The surface covered by this binder, on an AMMECR1 domain-containing protein from Bacteria candidate phyla, had an exposed strand edge with a hydrophobic patch on one side and, on the other, a helix running into a loop rich in prolines and aromatic residues. The binder was a 63-residue minibinder with two helices and a tail carrying a short strand. Every structure and binding effect described here was computed, not measured.

Target sequence: MRKENKIYLLKLARESISDYFENKNTAFLDKQDNELTEKNGCFVTLKLNGDLRGCIGYIEGVEPITSAVITMAREAAFSDPRFYPLSQNELNEIEIEISILTPLIKVKKIEEIIVPGDGLLVRNGYQSGLLLPQVAVEWKYNREQFLSQTCIKAGLDRKCFLSAETKIFRFQAEIFSEIELIN

Starting binder sequence: NKREEVQKKLHELFQKHRDKMKELEEKNPDDDEAFKKLREEFREEFEEIKKEYPDYFNVFFIQ

Here is the predicted structure of the unmutated complex.
């Protein structure tokens, strides 16, 4: 994705949160750009003083990236059940990070998983869990450790990837933040 | 289709939760137990949707 579009999406996410306090709907510009109109998985992460403040996203594209960023920014700020709703005092202190996901690819053999590089989703019945690619980098997981942690995230046995009933998917993410791109 | 149905149910749940949180913040901003109860109710409803549509569930809280 071009840097101009990354900056636009970061500003759009911040505008979406700011507009909520003013009871306004956020409009996106009519840009004729495929990068912005594609339907990708998308996560918006809010950090406060380096700590997680909210993070919500879609794993698969159900709407254009611009629309998804507007929605996910508000959900991360005001609807993440792990936190109180973002206060207006916090608005100027948060950092926004956006992750744009590639389409999910079903894993047939665990050797197909590239660590570092891939994110993982596991599903077994109604139980599911997801880890973004940066988690494996941050914690220095090898492939088997990354699989095990994804299983645990789903509430499954740490070796859930040995079960034939467990579906495993891999993806990649393009990650960018206000600290990185907006000075 | 079922993916659209899940998306609609999740949108409605998030909207309901936001509205309740906003109302609580306006009326009783220091009531930590009420906020905790709303978060628990949201989590329970969220898990029920996940159980009903396990192959079509698309929204995650992560990190």
């Amino acid at each position: 994705m071009r840097k101009e579009n990354k900056i636009y999406l970061l500003k759009l996410a911040r505008e979406s949160i700011s507009d909520y306090f003013e009871n306004k709907n956020t409009a996106f510009l009519d840009k004729q750009d495929n990068e912005l109109t594609e339907k990708n998985g998308c996560f918006v992460t809010l950090k406060l003083n380096g700590d997680l403040r909210g993070c919500i996203g879609y794993i698969e594209g159900v709407e254009p990236i611009t629309s998804a960023v507007i929605t996910m920014a508000r959900e991360a700020a005001f609807s993440d059940p792990r936190f109180y709703p973002l206060s207006q005092n916090e608005l100027n202190e948060i950092e926004i990070e956006i992750s744009i996901l590639t389409p999910l690819i079903k894993v047939k053999k665990i050797e197909e998983i590239i660590v570092p590089g891939d994110g993982l989703l596991v599903r077994n019945g109604y139980q599911s869990g997801l880890l973004l690619p940066q988690v494996a980098v941050e914690w220095k997981y090898n492939r088997e450790q990354f699989l095990s942690q994804t299983c645990i995230k789903a509430g499954l046995d740490r070796k859930c990837f040995l079960s034939a009933e467990t579906k495993i998917f891999r993806f990649q993410a393009e990650i960018f933040s206000e600290i990185e791109l907006i000075n | 289709n079922k993916r659209e149905e899940v998306q609609k149910k999740l949108h409605e749940l998030f909207q309901k939760h936001r509205d309740k949180m906003k109302e609580l913040e306006e009326k009783n901003p220091d009531d930590d137990e009420a906020f905790k109860k709303l978060r628990e109710e949201f989590r329970e409803e969220f898990e029920e949707i996940k159980k009903e549509y396990p192959d079509y569930f698309n929204v995650f809280f992560i990190q």

Each mutant was made from the baseline, the best design up to that point, and compared with it.

The first substitution was F61M, in the binder's strand, where the phenylalanine lay against target I56 and P81. The mutant ranked about level with the baseline and was not kept. Methionine reached the same residues, suggesting that a flexible hydrophobic side chain could stand in for the ring.

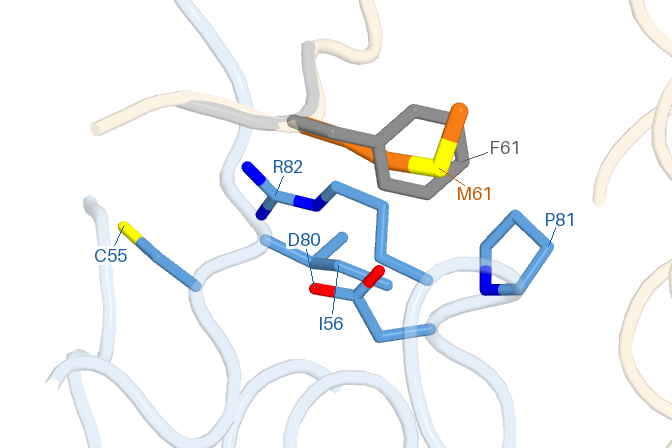
F61M, with the old side chain in gray, the new one in orange, and target residues including I56 and P81 in blue. The close-ups each come from a single predicted structure, whose polar contacts are dashed; the text follows the consensus of the predictions, so the two can differ.

K50S shortened a lysine in the binder's second helix that only grazed target Y126 and S128. It was predicted to weaken binding. The mutant could not be placed reliably on the target, and the lysine's faint contacts did little to explain why.

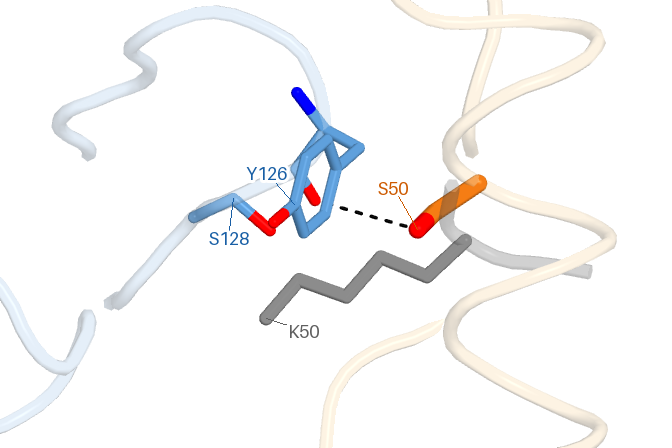
K50S beside target Y126 and S128.

N58W altered the loop leading into the binder's strand. The asparagine rested against target Y58 and E60, paired its backbone with target I59, and hydrogen-bonded to the main chain of target I59 and E60. This mutant was inferior by the score. No dependable bound structure emerged; tryptophan was probably too bulky for a site where a small amide met the target's backbone.

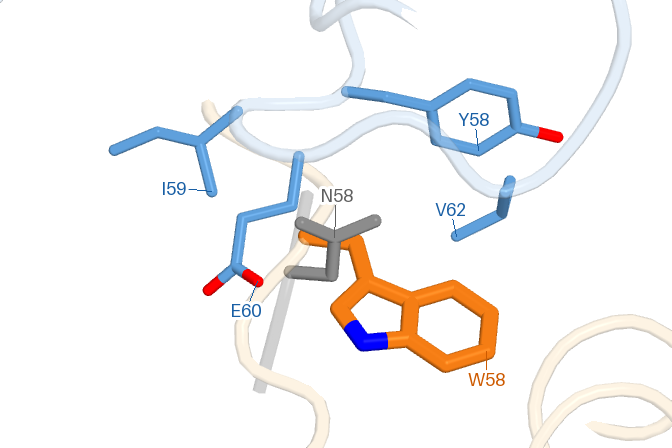
N58W with target Y58, I59, E60 and V62.

In the same binder loop, D55Y replaced an aspartate that formed a salt bridge with target K167. The mutant ranked lower, and its position on the target was uncertain. Tyrosine could not supply the charge pair, but a poor fit of its ring in the loop was an equally possible cause.

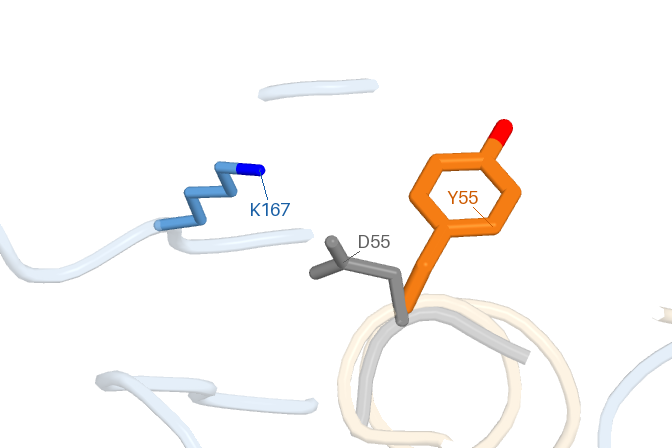
D55Y laid onto the earlier design's pose, near target K167.

I62G removed the side chain just past the binder's strand. The isoleucine touched target F43, C55, L130 and L132, while its backbone hydrogen-bonded to target C55 and R82. The mutant was far superior by the score and became the baseline.

Glycine kept the backbone pairing with target C55 and added pairing with target L132. Binder F61 gained a contact with target D80 and a backbone hydrogen bond to target K153, and binder Q63 met target C55. Meanwhile, the links from binder D55 to target K167 and from binder F57 to target R123 disappeared. Glycine's small size and flexibility probably let the tail settle closer, making main-chain bonds worth more than the lost hydrophobic contact.

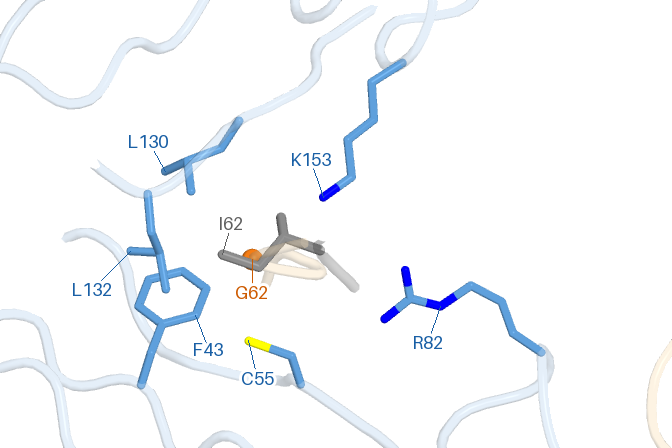
I62G among target F43, C55, R82, L130, L132 and K153.

R18E reversed a charge in the binder's first helix, where arginine lay against target Y20 and F78 and formed a salt bridge with target E75. Predicted binding was essentially unchanged, so arginine stayed. The glutamate still touched target Y20 and paired with target R74 instead, although binder K22 now sat near that like charge. With both an acid and a base on offer, this patch seemed able to accommodate either sign.

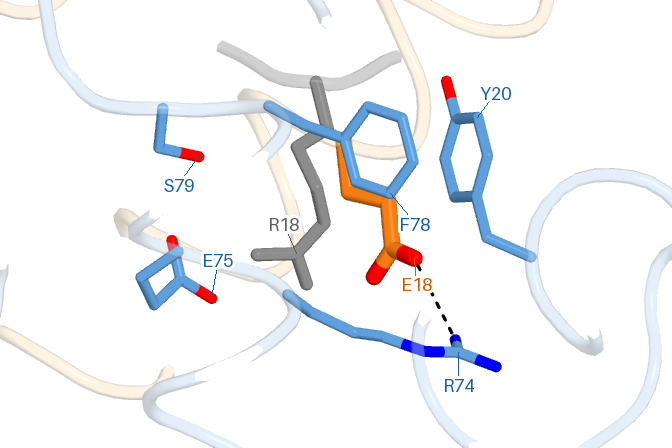
R18E with target Y20, R74, E75 and F78.

F57Q put a polar amide in place of a binder loop phenylalanine that had only marginal contact with target I59 and R123. The mutant ranked far lower and yielded no trustworthy complex. The contacts did not account for so large a drop, though the ring may have helped organize the binder's own loop.

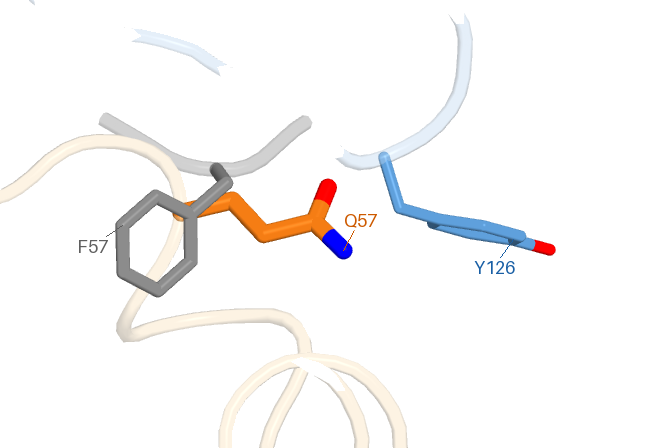
F57Q near target Y126.

F14L+R18S+K22L changed one face of the binder's first helix. F14 had touched target I56, E75 and S79, R18 had engaged target Y20, F78 and E75, and K22 had hydrogen-bonded to target N23. Together the substitutions were predicted to weaken binding greatly, and no binding mode could be assigned with confidence. Losing neighboring polar links at once may have unseated the helix, but no single substitution could be blamed.

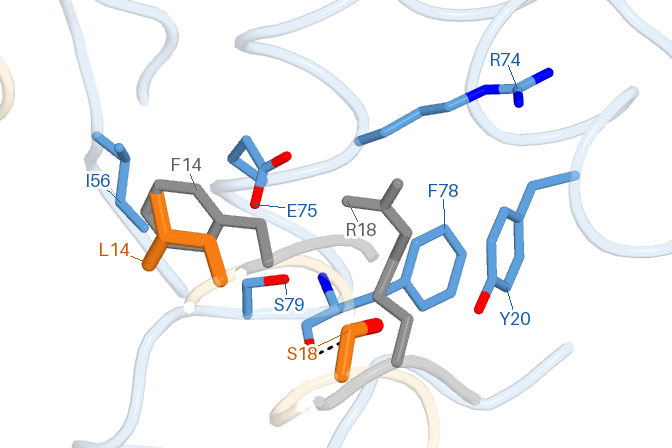
R18S and F14L with target Y20, I56, E75, F78 and S79.

V59I slightly enlarged a valine in the binder's strand that leaned on target Y58. The mutant ranked higher and was carried forward alongside I62G. Isoleucine had the same partner. It likely covered the tyrosine ring more fully while retaining the beta-branched shape that suits a strand.

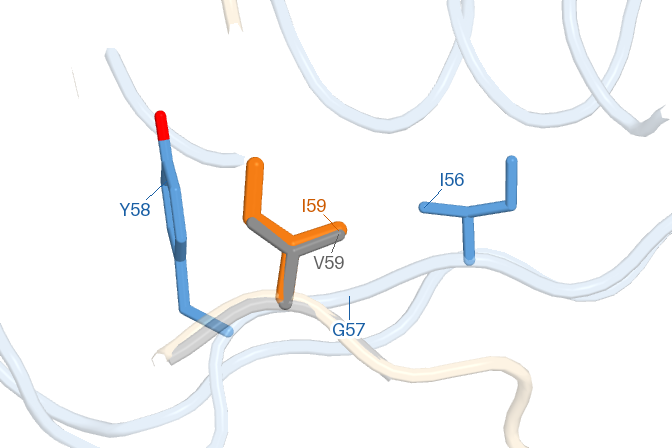
V59I opposite target I56, G57 and Y58.

R39Y+K50V+Q63N involved the binder's second helix and its terminal residue. R39 had skimmed target P81, F83 and Y84, and K50 had touched target S128 and hydrogen-bonded to its backbone. Q63 had lain against target L52, C55 and V135, with its backbone bonded to target R82 and K153. The combination was far inferior by the score.

Y39 touched target P81, but V50 merely brushed target Y126, and N63 kept the glutamine's packing without its backbone hydrogen bonds. The lost polar bonds were a plausible cause, although contacts along the first helix also shifted and the effects could not be separated.

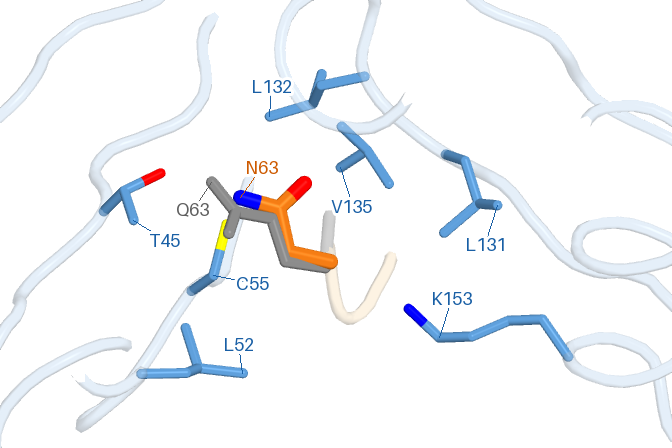
Q63N with target L52, C55, V135 and K153.

In F35M+N58M+G62Y, the replaced binder residues were a second-helix phenylalanine against target Y84, the loop asparagine beside target Y58, I59 and E60, and the glycine paired with target C55 and L132. This mutant ranked far below the baseline.

M35 still met target Y84, while M58 lost the contact with target Y58 and the hydrogen bond to target E60. Y62 lay against target C55, L132 and V135, but its backbone bonded to target R82 in place of L132, much as isoleucine's had. That fit the idea that a bulky side chain here obstructed backbone pairing, without isolating it as the cause.

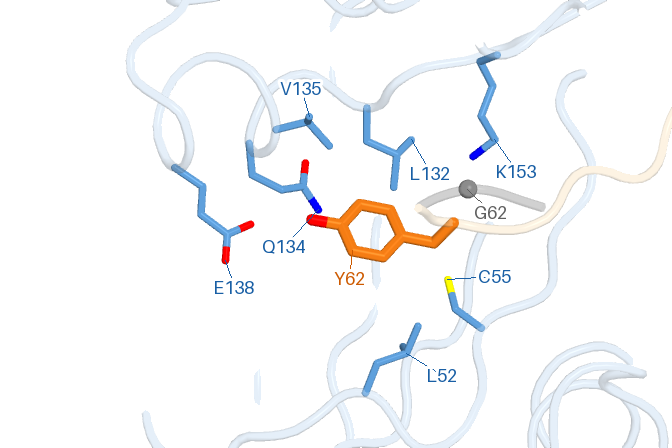
G62Y among target C55, L132, V135 and K153.

N58D swapped amide for acid at the binder asparagine that touched target Y58 and E60 and bonded to the adjoining main chain. It was predicted to weaken binding. Aspartate preserved the backbone pairing with target I59, but lost the hydrogen bond to target E60 and brought a negative charge near that glutamate. Since the shape hardly changed, repulsion and the loss of a hydrogen-bond donor were the likely reasons.

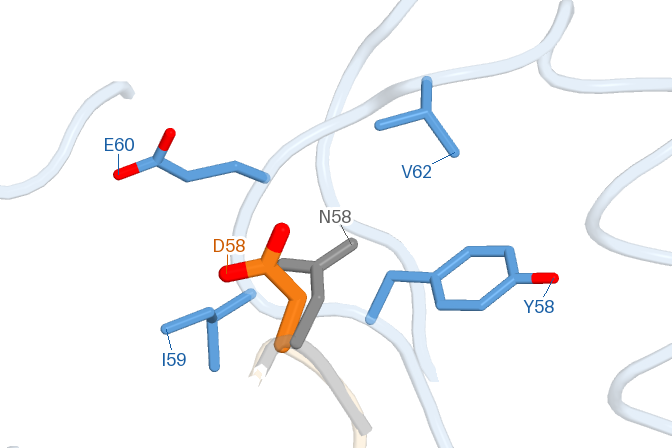
N58D with target Y58, I59 and E60.

H11F+R18M+F60T spanned the binder's first helix and strand. H11 had lightly touched target T71 and E75, and R18 had engaged target Y20, E75, F78 and S79. F60 had nestled among target F43, I59, L121, S128, G129 and L130, its backbone paired with target G57. The mutant was far inferior by the score, with no reliable placement. A small polar threonine would be expected to fill that hydrophobic pocket poorly, though the helix substitutions may have contributed.

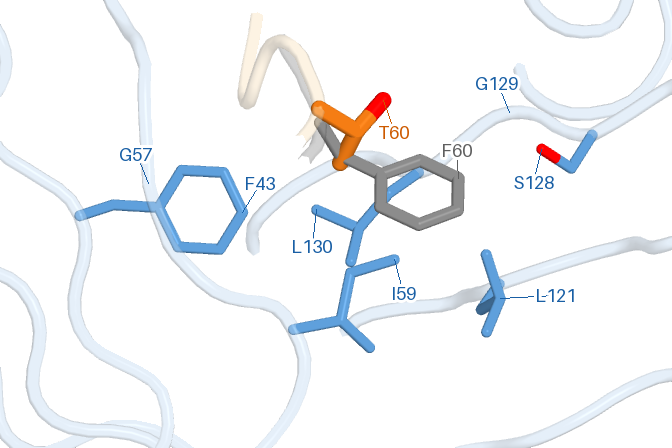
F60T with target F43, G57, I59, L121 and L130.

F14L+E25K+R39V altered both binder helices. F14 had contacted target I56, E75 and S79, E25 had no lasting partner on the target, and R39 had only glancing contact with target P81, F83 and Y84. The set was predicted to strengthen binding greatly and became the baseline.

L14 retained target E75 and S79, K25 lay against target Y84, and V39 just reached target P81. Binder H11 gained a hydrogen bond to target E75, and binder H17 traded its contact with target S79 for a bond to the backbone of target P81. Hydrogen bonds from binder K22 and D32 to target N23 and Y84, respectively, were lost. The first helix seemed to have found a better seat. F14L had also appeared in a much lower-ranking combination, so the credit belonged to the set as a whole.

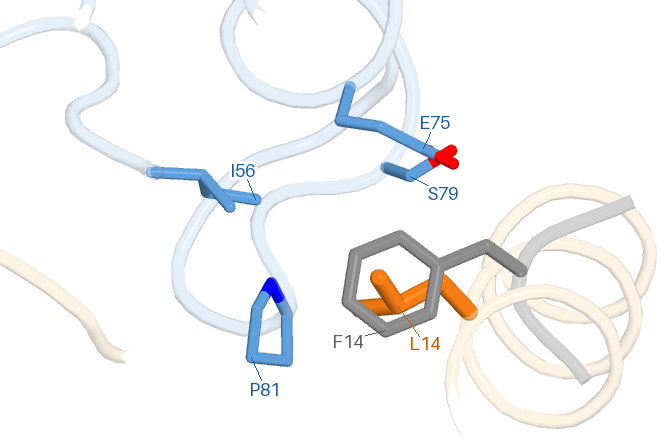
F14L with target I56, E75, S79 and P81.

F60V shrank the binder's strand phenylalanine, which sat among target F43, I59, L121, S128 and L130. The mutant ranked lower. Valine maintained the backbone pairing with target G57 and still touched target F43 and I59, but was apparently too short to reach the rest of the pocket.

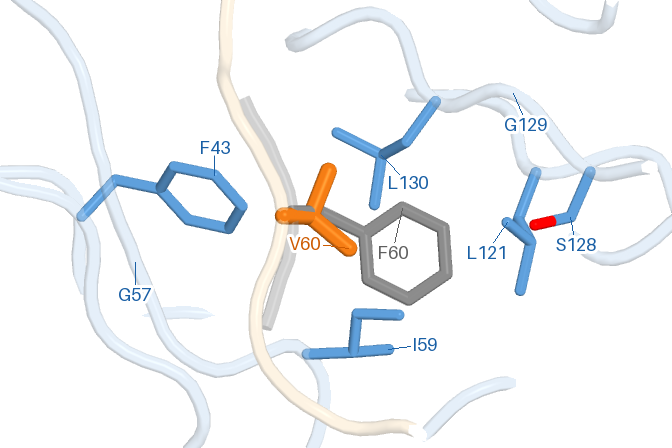
F60V with target F43, I59, L121, S128 and L130.

F60L put a longer aliphatic side chain in place of the same pocket-filling ring. It was inferior to the baseline by the score. Leucine kept the pairing with target G57 but packed only against target I59. Taken with valine, this suggested that the pocket called for the size and flat shape of the ring as well as hydrophobicity.

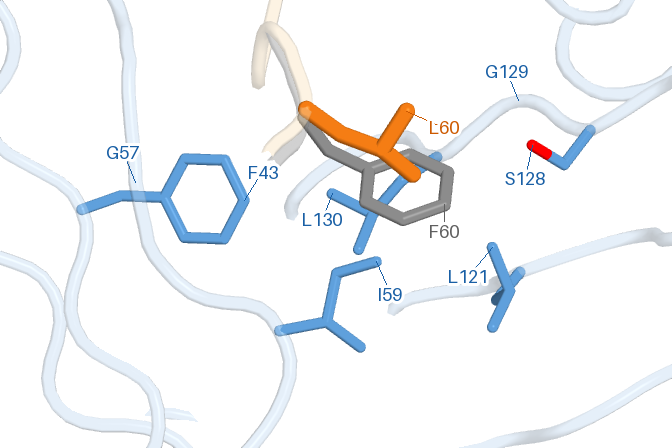
F60L among target F43, G57, I59, L121 and L130.

K50Q+D55E+F61M changed the binder's second helix, loop and strand. K50 had touched target Y126 and bonded to the backbone of target S128, D55 no longer had a consistent partner, and F61 had rested on target I56 and P81. The mutant was about equal by the score, and the baseline stood.

Q50 made only faint contact, and E55 found no steady partner. M61 kept the ring's partners and the backbone bond to target K153, and added target R82. Elsewhere, binder E47 gained a hydrogen bond to target Y126, while binder R18 lost its salt bridge to target E75. Small gains and losses may have canceled.

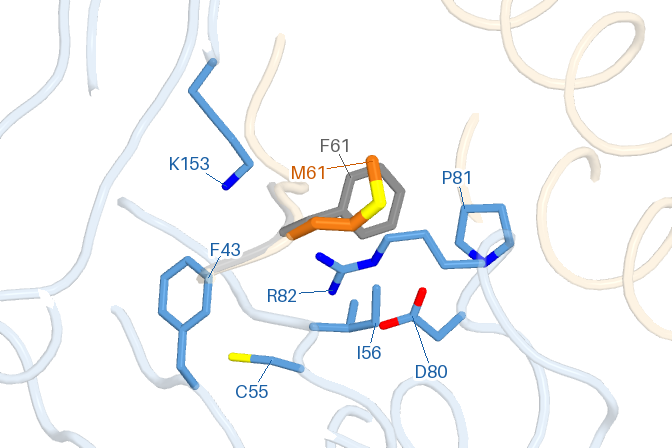
F61M with target I56, P81, R82 and K153.

The best design overall was F14L+E25K+R39V+V59I+I62G. It ranked far higher than the starting binder, and its interface was predicted with confidence.

Final binder sequence: NKREEVQKKLHELLQKHRDKMKELKEKNPDDDEAFKKLVEEFREEFEEIKKEYPDYFNIFFGQ

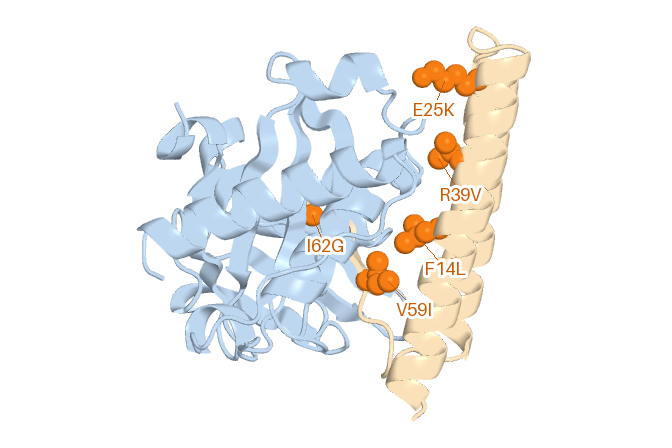
The whole final complex, with the target in pale blue, the binder in pale orange, and side chains that differ from the start as orange spheres.

Against this target, the predictions favored a binder tail that paired its backbone with target C55, G57, I59 and L132. Along that tail, they preferred a small neutral amide at position 58, isoleucine at 59 against target Y58, phenylalanine at 60 in the hydrophobic pocket, and glycine at 62. Position 61 accepted phenylalanine or methionine, and binder Q63 extended the backbone bonding to target R82 and K153.

On the helices, the predictions favored binder L14, K25 and V39 as a group, with binder H11 and H17 supplying hydrogen bonds and binder M21, L24, K25 and F35 gathered around target Y84. Binder position 18 tolerated either arginine or glutamate. The changes to avoid in the binder were bulk or negative charge at 58, smaller side chains at 60, and large ones at 62. K50S, D55Y and especially F57Q were also disfavored, so sparse contact with the target did not mean that a residue was free to change.